Substitutions in a nanobody designed against an archaeal sliding clamp

The target was the DNA polymerase sliding clamp from Candidatus Altarchaeales.

Target sequence: MFKMFNAKASKVKDLKRAIESISVLVDEGTLNISSNGIDVKVIDPSQIAMGILNIPKSMFEEYTVEGEKDLVAGMNFLELSKLMKRARSDDTIELKIDNKIWIKFKGKTTRTYELGILETSTPSREPKIETVDEIKIAGNLFTDHVKDIEMVSSKIAIEINDKGVLLSGEGDVSDVKIEISDENLIEKNIKEDAKATFSIEYLKNLITAADADTIISLKLKTNSPMVIEYSIGTGGIKYYLAPRIEGV

Starting nanobody, numbered sequentially along the chain: EVQLVESGGGLVKPGGSLRLSCAASGFTFSNYNMAWFRQAPGKEREFVSAILTNGITHYARSVKGRFTISRDNAKNSLYLQMNSLRAEDTAVYYCAATDGSQYATLVNEIDYWGQGTLVTVSS

Predicted starting complex, target first:
Amino acid sequence: MFKMFNAKASKVKDLKRAIESISVLVDEGTLNISSNGIDVKVIDPSQIAMGILNIPKSMFEEYTVEGEKDLVAGMNFLELSKLMKRARSDDTIELKIDNKIWIKFKGKTTRTYELGILETSTPSREPKIETVDEIKIAGNLFTDHVKDIEMVSSKIAIEINDKGVLLSGEGDVSDVKIEISDENLIEKNIKEDAKATFSIEYLKNLITAADADTIISLKLKTNSPMVIEYSIGTGGIKYYLAPRIEGV
Amino acid sequence: EVQLVESGGGLVKPGGSLRLSCAASGFTFSNYNMAWFRQAPGKEREFVSAILTNGITHYARSVKGRFTISRDNAKNSLYLQMNSLRAEDTAVYYCAATDGSQYATLVNEIDYWGQGTLVTVSS
Repeated sequence: MFKMFNAKASKVKDLKRAIESISVLVDEGTLNISSNGIDVKVIDPSQIAMGILNIPKSMFEEYTVEGEKDLVAGMNFLELSKLMKRARSDDTIELKIDNKIWIKFKGKTTRTYELGILETSTPSREPKIETVDEIKIAGNLFTDHVKDIEMVSSKIAIEINDKGVLLSGEGDVSDVKIEISDENLIEKNIKEDAKATFSIEYLKNLITAADADTIISLKLKTNSPMVIEYSIGTGGIKYYLAPRIEGV
Repeated sequence: EVQLVESGGGLVKPGGSLRLSCAASGFTFSNYNMAWFRQAPGKEREFVSAILTNGITHYARSVKGRFTISRDNAKNSLYLQMNSLRAEDTAVYYCAATDGSQYATLVNEIDYWGQGTLVTVSS
């Protein structure tokens, strides 16, 4: 017996950002739909990044889940992302789940799309990651500097210390080093210096859903997964990004 | 009951080769990421290599190019071909398994461990 879910939202940009935050990692994933909102947890096929998305019911004008237990539905995020590109800023988006997934954009015209419910698995747990440092930085500043390093290198080294944040990349032709002093950070909480190196391609994808005014939290420990977190509307996305592994 | 049973360890001279095997039972092998970890005396257990449910492989930098991980889902078996062995490779090697949705490269994310097989690289 299929449970029923209905939701209606007019905050199109925030929903697009939420869907994009997951579709950069996977083509398919599982929606966990509760009376409090929608939660998604995915890990990319190479298992370098995990994403944990929360879309609280406060992001919807209408939100109804039938029954007392959560509804679990497999979603084609690749196709959903394509459909969301057809949503206009002035549309109302309606999501309905019964034996199918129904997506309706209501504006000057009404467009209704149907997706099948997939059989998918969910990551069973969030990783137990210890971090020692946290910084908060404006999204436009961090994104600009990730782009600067991308021009030079496929890898980004991130160091957090008493002086601030150091971003660096080593390329075939040139090297780049970007120093971000404490004055240009919204927040810094440090227990010890930390440094790790990451794939720039992965990092760029994880910050794609951050807009210019988004505050990005980065938590780090030397040669350990980085925790990346930022808001999307009243919800948010958390990522764990595995570092490039260095052995002895 | 889940069991991971390693074999193939032993004493070998520097530059030599060994092939480790791990026989798995008690779970649907094809649904699990498989990995090798190792622990030298006085050191923490460290990642060596992983092979995911989709066939993607990962290697620690210290073993890349020398070690090759493989799996045979029909035989519920995991393998590690170790070539050009060095004294630094001396350790107890552990077979490891975790759900296909979890990191196979992090010690704390491993669901099941084998008992280990000793590899000694010595003149």

All structures and outcomes below were predicted with a structural model, and none was verified by measurement.

The first variant combined I56L in CDR2 with Y103N in CDR3. Binder I56 had rested on target S46, while Y103 had packed against target I43, Q47, I48, M50 and P127 and hydrogen-bonded to the backbone of M50 and Y240. The variant ranked far lower than the starting sequence and could not be placed reliably on the clamp. A small, polar asparagine probably suited this largely hydrophobic patch poorly, although I56L may have contributed.

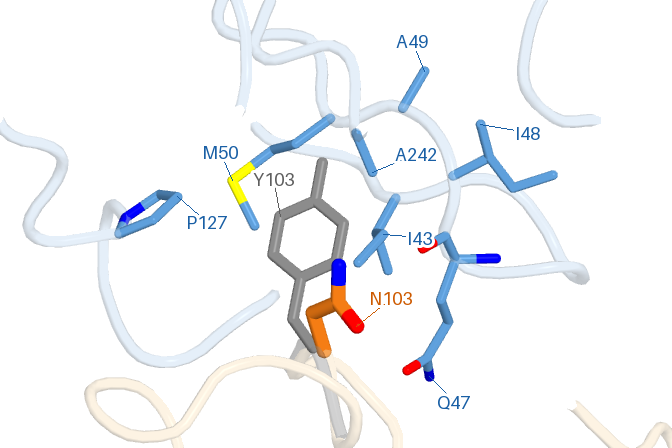
Y103N laid onto the earlier pose near target I43, M50 and P127, with the old side chain gray, the new one orange and target residues blue. Throughout, dashed lines are the polar contacts of just the one model drawn; the description keeps to bonds found in a majority of the models.

Q102L and Y103H changed neighboring CDR3 residues. Q102 had hydrogen-bonded to target S124 and leaned on R125, and Y103 had occupied the patch around target M50. Computed binding went up, and this variant became the parent sequence. The pose shifted so that L102 took over the patch, touching target I43, A49, M50, P127, P225 and Y240. H103 lay against target A242 and made a backbone-to-backbone hydrogen bond with Q47, and binder R61 gained a salt bridge to target E246 while nearing the like-charged K155. Leucine's fit to the nonpolar surface was a plausible cause, but neither substitution was tried alone.

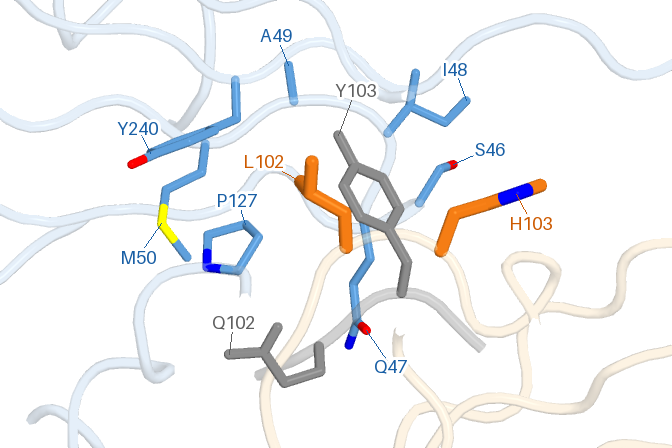
Q102L and Y103H near target Q47, M50 and Y240, with the old binder laid onto the new pose.

I56M was paired with E109L in CDR3. In the new parent sequence, I56 touched target P45 and S46, and E109 lay on target P127 and hydrogen-bonded to the K128 backbone. The variant was predicted to bind much more weakly, with no dependable pose. Leucine's side chain cannot form hydrogen bonds, which may have been part of the cost.

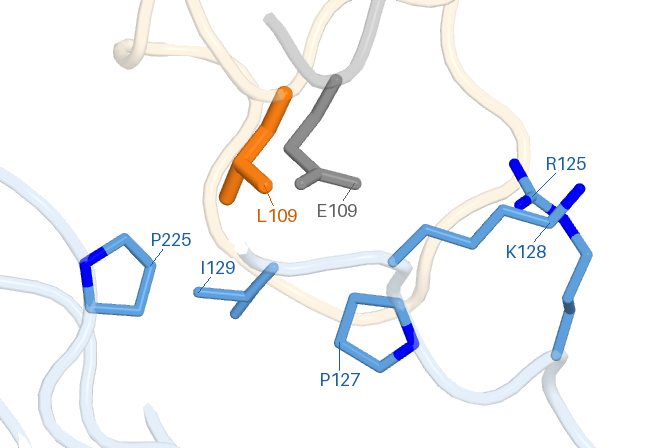
E109L beside target P127, K128 and I129.

Another variant carried H58Y in CDR2 and V107F in CDR3. H58 had hydrogen-bonded to the backbone of target S46, whereas V107 had no consistent partner. The pair scored far below the parent sequence. Its placement was uncertain, so the contacts could not show which larger side chain was responsible, or whether both were.

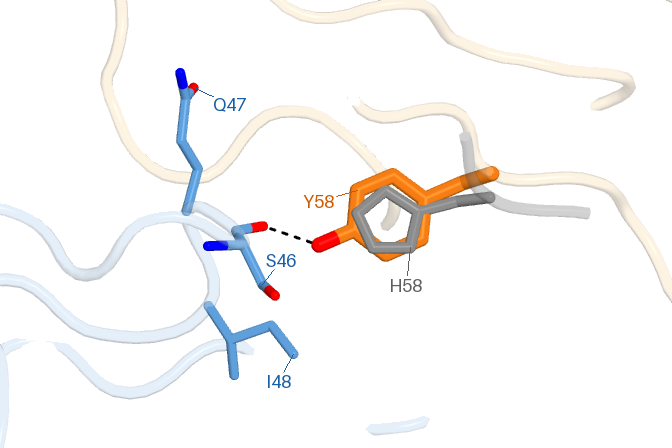
H58Y beside target S46, Q47 and I48.

I56R and E109Y replaced the isoleucine on target P45 and S46 and the glutamate on target P127 and K128. Computed binding dropped sharply, and no clear binding mode emerged. Adding an arginine while removing an acid made the binder more positive, a possible liability at a site containing R125 and K128.

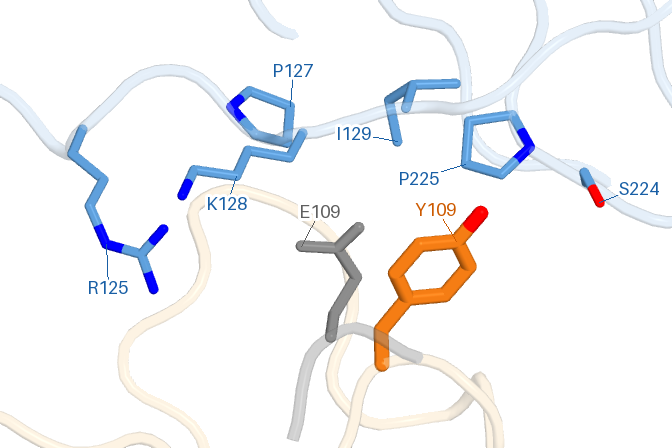
E109Y with target R125, P127, K128 and P225.

N33S in CDR1 came with L52F in CDR2. N33 had hydrogen-bonded to target Q47, and L52 had sat against S46 and Q47. The combination was computed to be strongly unfavorable and gave no trustworthy complex. Serine may have been too short to reach Q47, or phenylalanine too bulky beside that target loop.

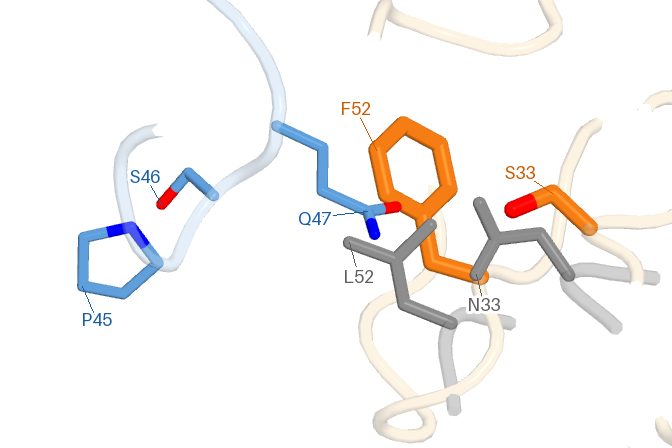
L52F and N33S around target P45, S46 and Q47.

G100Y and E109T both fell in CDR3. G100 had only grazed target S124 and R125, while E109 had held the backbone of target K128. This variant ranked far lower, and its pose was unresolved. The loop may have needed glycine's flexibility, glutamate's reach, or both.

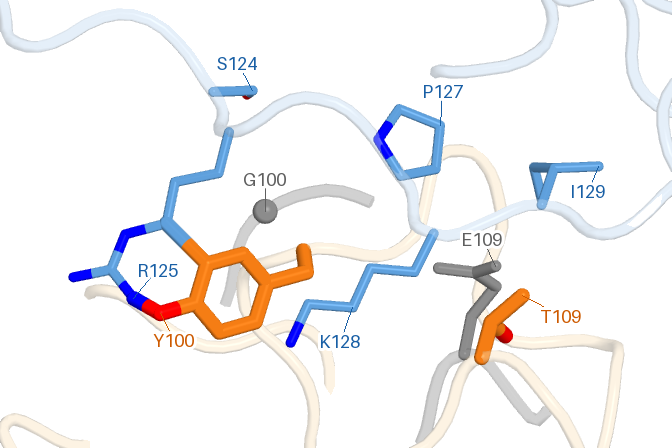
G100Y and E109T near target S124, R125, P127 and K128.

N33A and E109N altered the binder's hydrogen-bond partners for target Q47 and the K128 backbone, respectively. Predicted binding was much weaker, and the model settled on no convincing arrangement. Alanine lacks a polar group and asparagine is shorter than glutamate, so both bonds may have been lost.

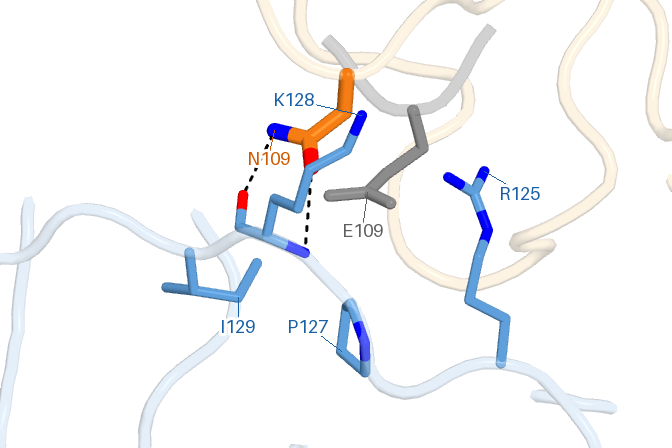
E109N next to target P127, K128 and I129.

N33Y was combined with S101T in CDR3. N33 had bonded to target Q47, and S101 had made glancing contact with target I43, Q47 and R125. The variant scored far below the parent sequence and lacked a reliable pose. Serine, alanine and tyrosine at position 33 had now all accompanied large losses, suggesting that asparagine's size and amide mattered, though each came with another substitution.

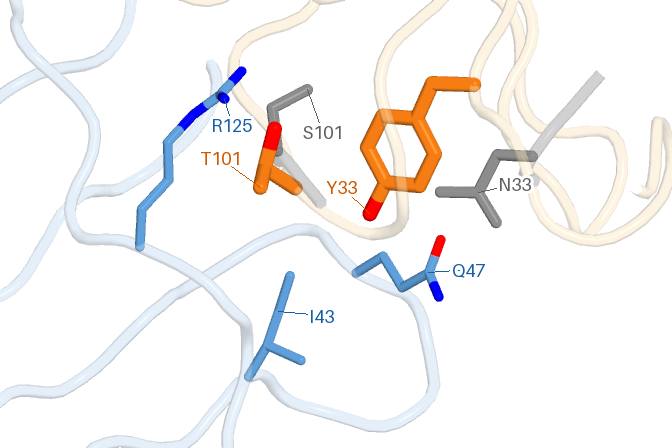
S101T and N33Y near target I43, Q47 and R125.

T53S in CDR2 and S101E changed two lightly engaged residues: T53 had brushed target Q47, and S101 had skimmed I43, Q47 and R125. Computed binding went down steeply, leaving the binder's position in doubt. Such faint contacts did not explain the loss, though a charge beside hydrophobic target I43 could have been costly.

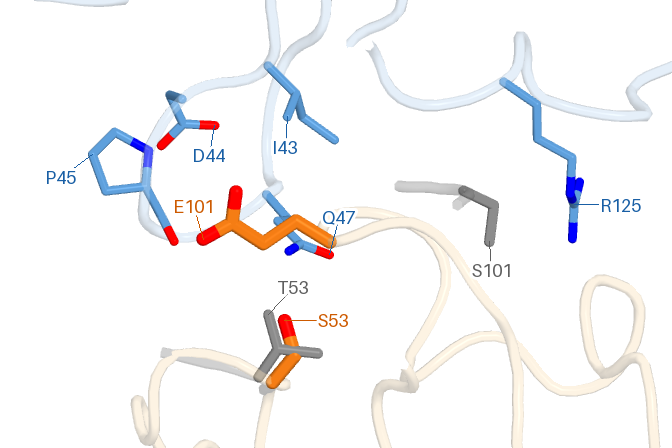
S101E and T53S laid onto the earlier pose, near target I43, D44, Q47 and R125.

L52Y and G100I enlarged the leucine lying on target S46 and Q47 and the glycine at the edge of target S124 and R125. The pair was computed to be highly unfavorable, with no well-defined complex. As with L52F and G100Y, a lack of room at either position was a possible explanation.

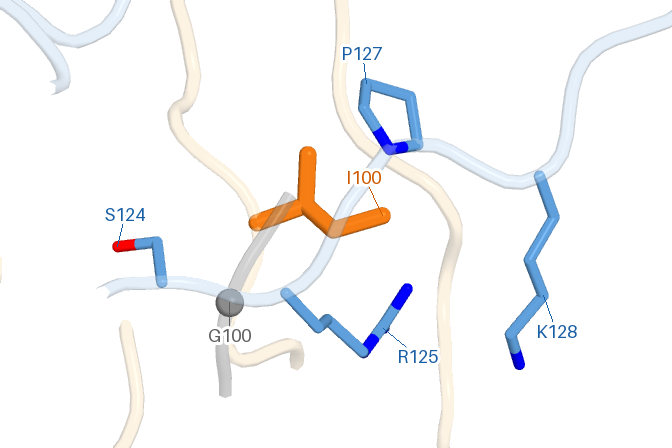
G100I laid onto the earlier pose, beside target S124 and R125.

D99L and D111Y replaced two CDR3 aspartates. D99 had formed a salt bridge with target R125, and D111 with both R125 and K128. The variant was predicted to bind far more weakly and could not be positioned with confidence. Neutral side chains could not keep those salt bridges, so lost charge pairing was the likely reason.

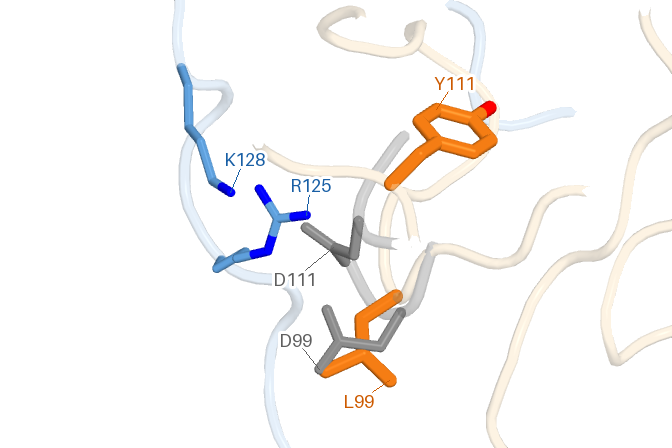
D111Y and D99L laid onto the earlier pose, with target R125 and K128.

T105I and L106I put adjacent isoleucines into CDR3. T105 had just reached target I245, and L106 had packed against target P225 and P243. The variant ranked about level with the parent sequence, which was kept. I105 packed against I245, but I106 retained only P225, and binder D111 lost its salt bridge to target K128. The gain and the losses may have cancelled.

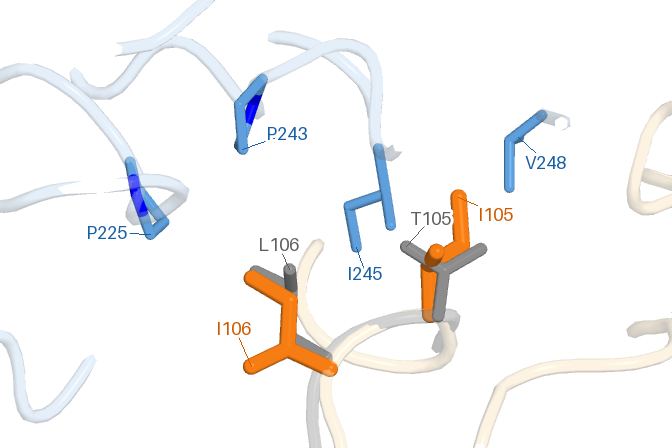
L106I and T105I near target P225, P243 and I245.

N54S and H58Q changed CDR2 residues that had hydrogen-bonded to the backbone of target P45 and S46, respectively. Computed binding fell a long way, and no credible pose was found. Both replacements were still polar, which suggested that side-chain length or geometry mattered at one position or both.

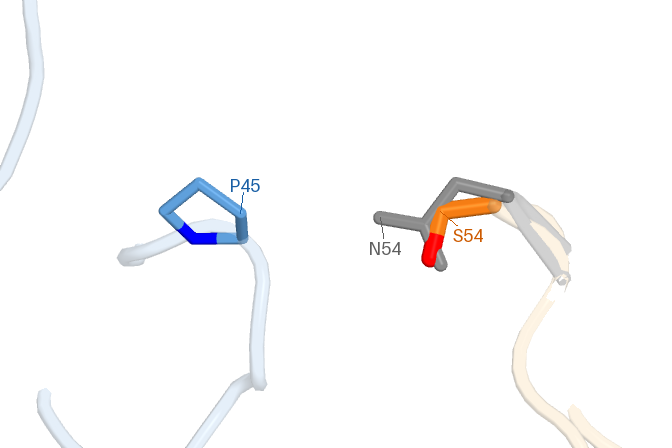
N54S laid onto the earlier pose, next to target P45.

H58Y was then paired with H103L. H58 had bonded to the target S46 backbone, and H103 had touched target A242 and shared a backbone hydrogen bond with Q47. The variant was predicted to bind much more tightly and became the parent sequence. In a shifted pose, Y58 kept the S46 bond and added packing on target I48, I245 and G247. L103 settled among target A49, M50, P127, P225, Y240 and A242. Binder L102 left target A49 but gained packing and a backbone hydrogen bond with Q47, and binder L106 reached target I245. Leucine probably matched the hydrophobic patch better than histidine. Because H58Y had ranked far lower alongside V107F, any benefit from the tyrosine apparently depended on the accompanying CDR3 sequence.

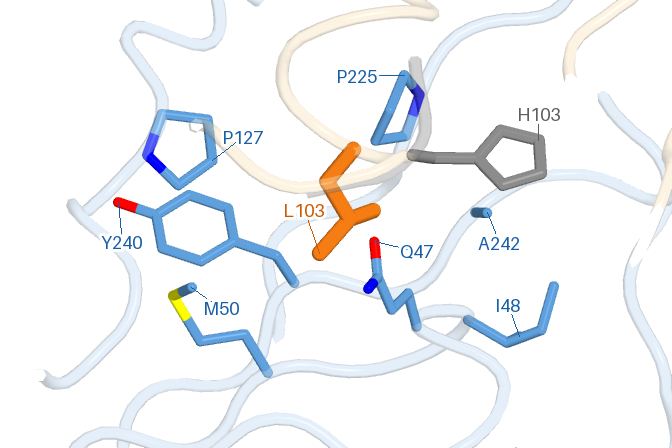
H103L among target M50, P127, P225, Y240 and A242, with the old binder laid onto the new pose.

I56S was tried with the reversion Y58H. I56 now made only slight contact with target P45 and S46, while Y58 bonded to the S46 backbone and touched target I48, I245 and G247. The variant scored far below the parent sequence, and its binding mode was unclear. Lost tyrosine packing was a reasonable explanation, but every variant that replaced I56 had ranked far lower, so I56S could also have been responsible.

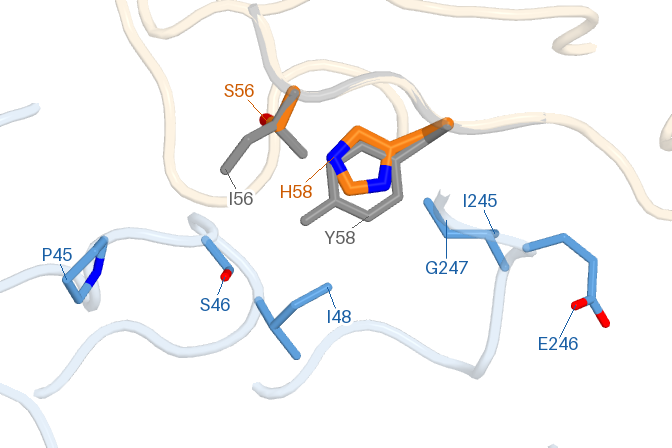
Y58H and I56S laid onto the earlier pose, near target S46, I48, I245 and G247.

The best design carried H58Y, Q102L and Y103L relative to the start. It ranked far higher than the starting sequence, and its interface was predicted with moderate confidence.

Final sequence: EVQLVESGGGLVKPGGSLRLSCAASGFTFSNYNMAWFRQAPGKEREFVSAILTNGITYYARSVKGRFTISRDNAKNSLYLQMNSLRAEDTAVYYCAATDGSLLATLVNEIDYWGQGTLVTVSS

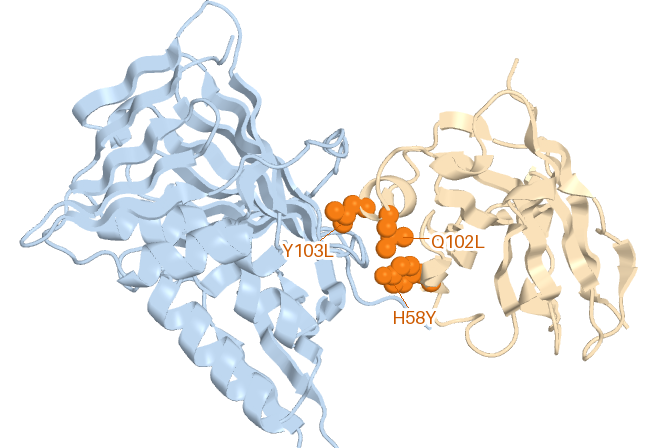
The whole final complex, with the target pale blue, the binder pale orange and the side chains changed by H58Y, Q102L and Y103L as orange spheres.

Overall, the predictions favored a nonpolar CDR3 side chain in the target patch formed by A49, M50, P127, P225, Y240 and A242. Binder L103 filled that role, flanked by L102 and L106 on target I245 and by V107 on target I129 and P225. In that setting, they favored a tyrosine at binder position 58, able both to hydrogen-bond and to pack. Polar residues completed the modelled interface: binder N33 bonded to target Q47, T98 and the acidic D99 and D111 engaged target R125, E109 held the target K128 backbone, and Y59 and K64 met target E246. The predictions disfavored variants that removed those acids, replaced N33 or I56, changed S101, enlarged L52 or G100, or put asparagine at 103, as well as the N54S and H58Q pair. Since all substitutions were made in pairs, these preferences for individual positions remained inferences.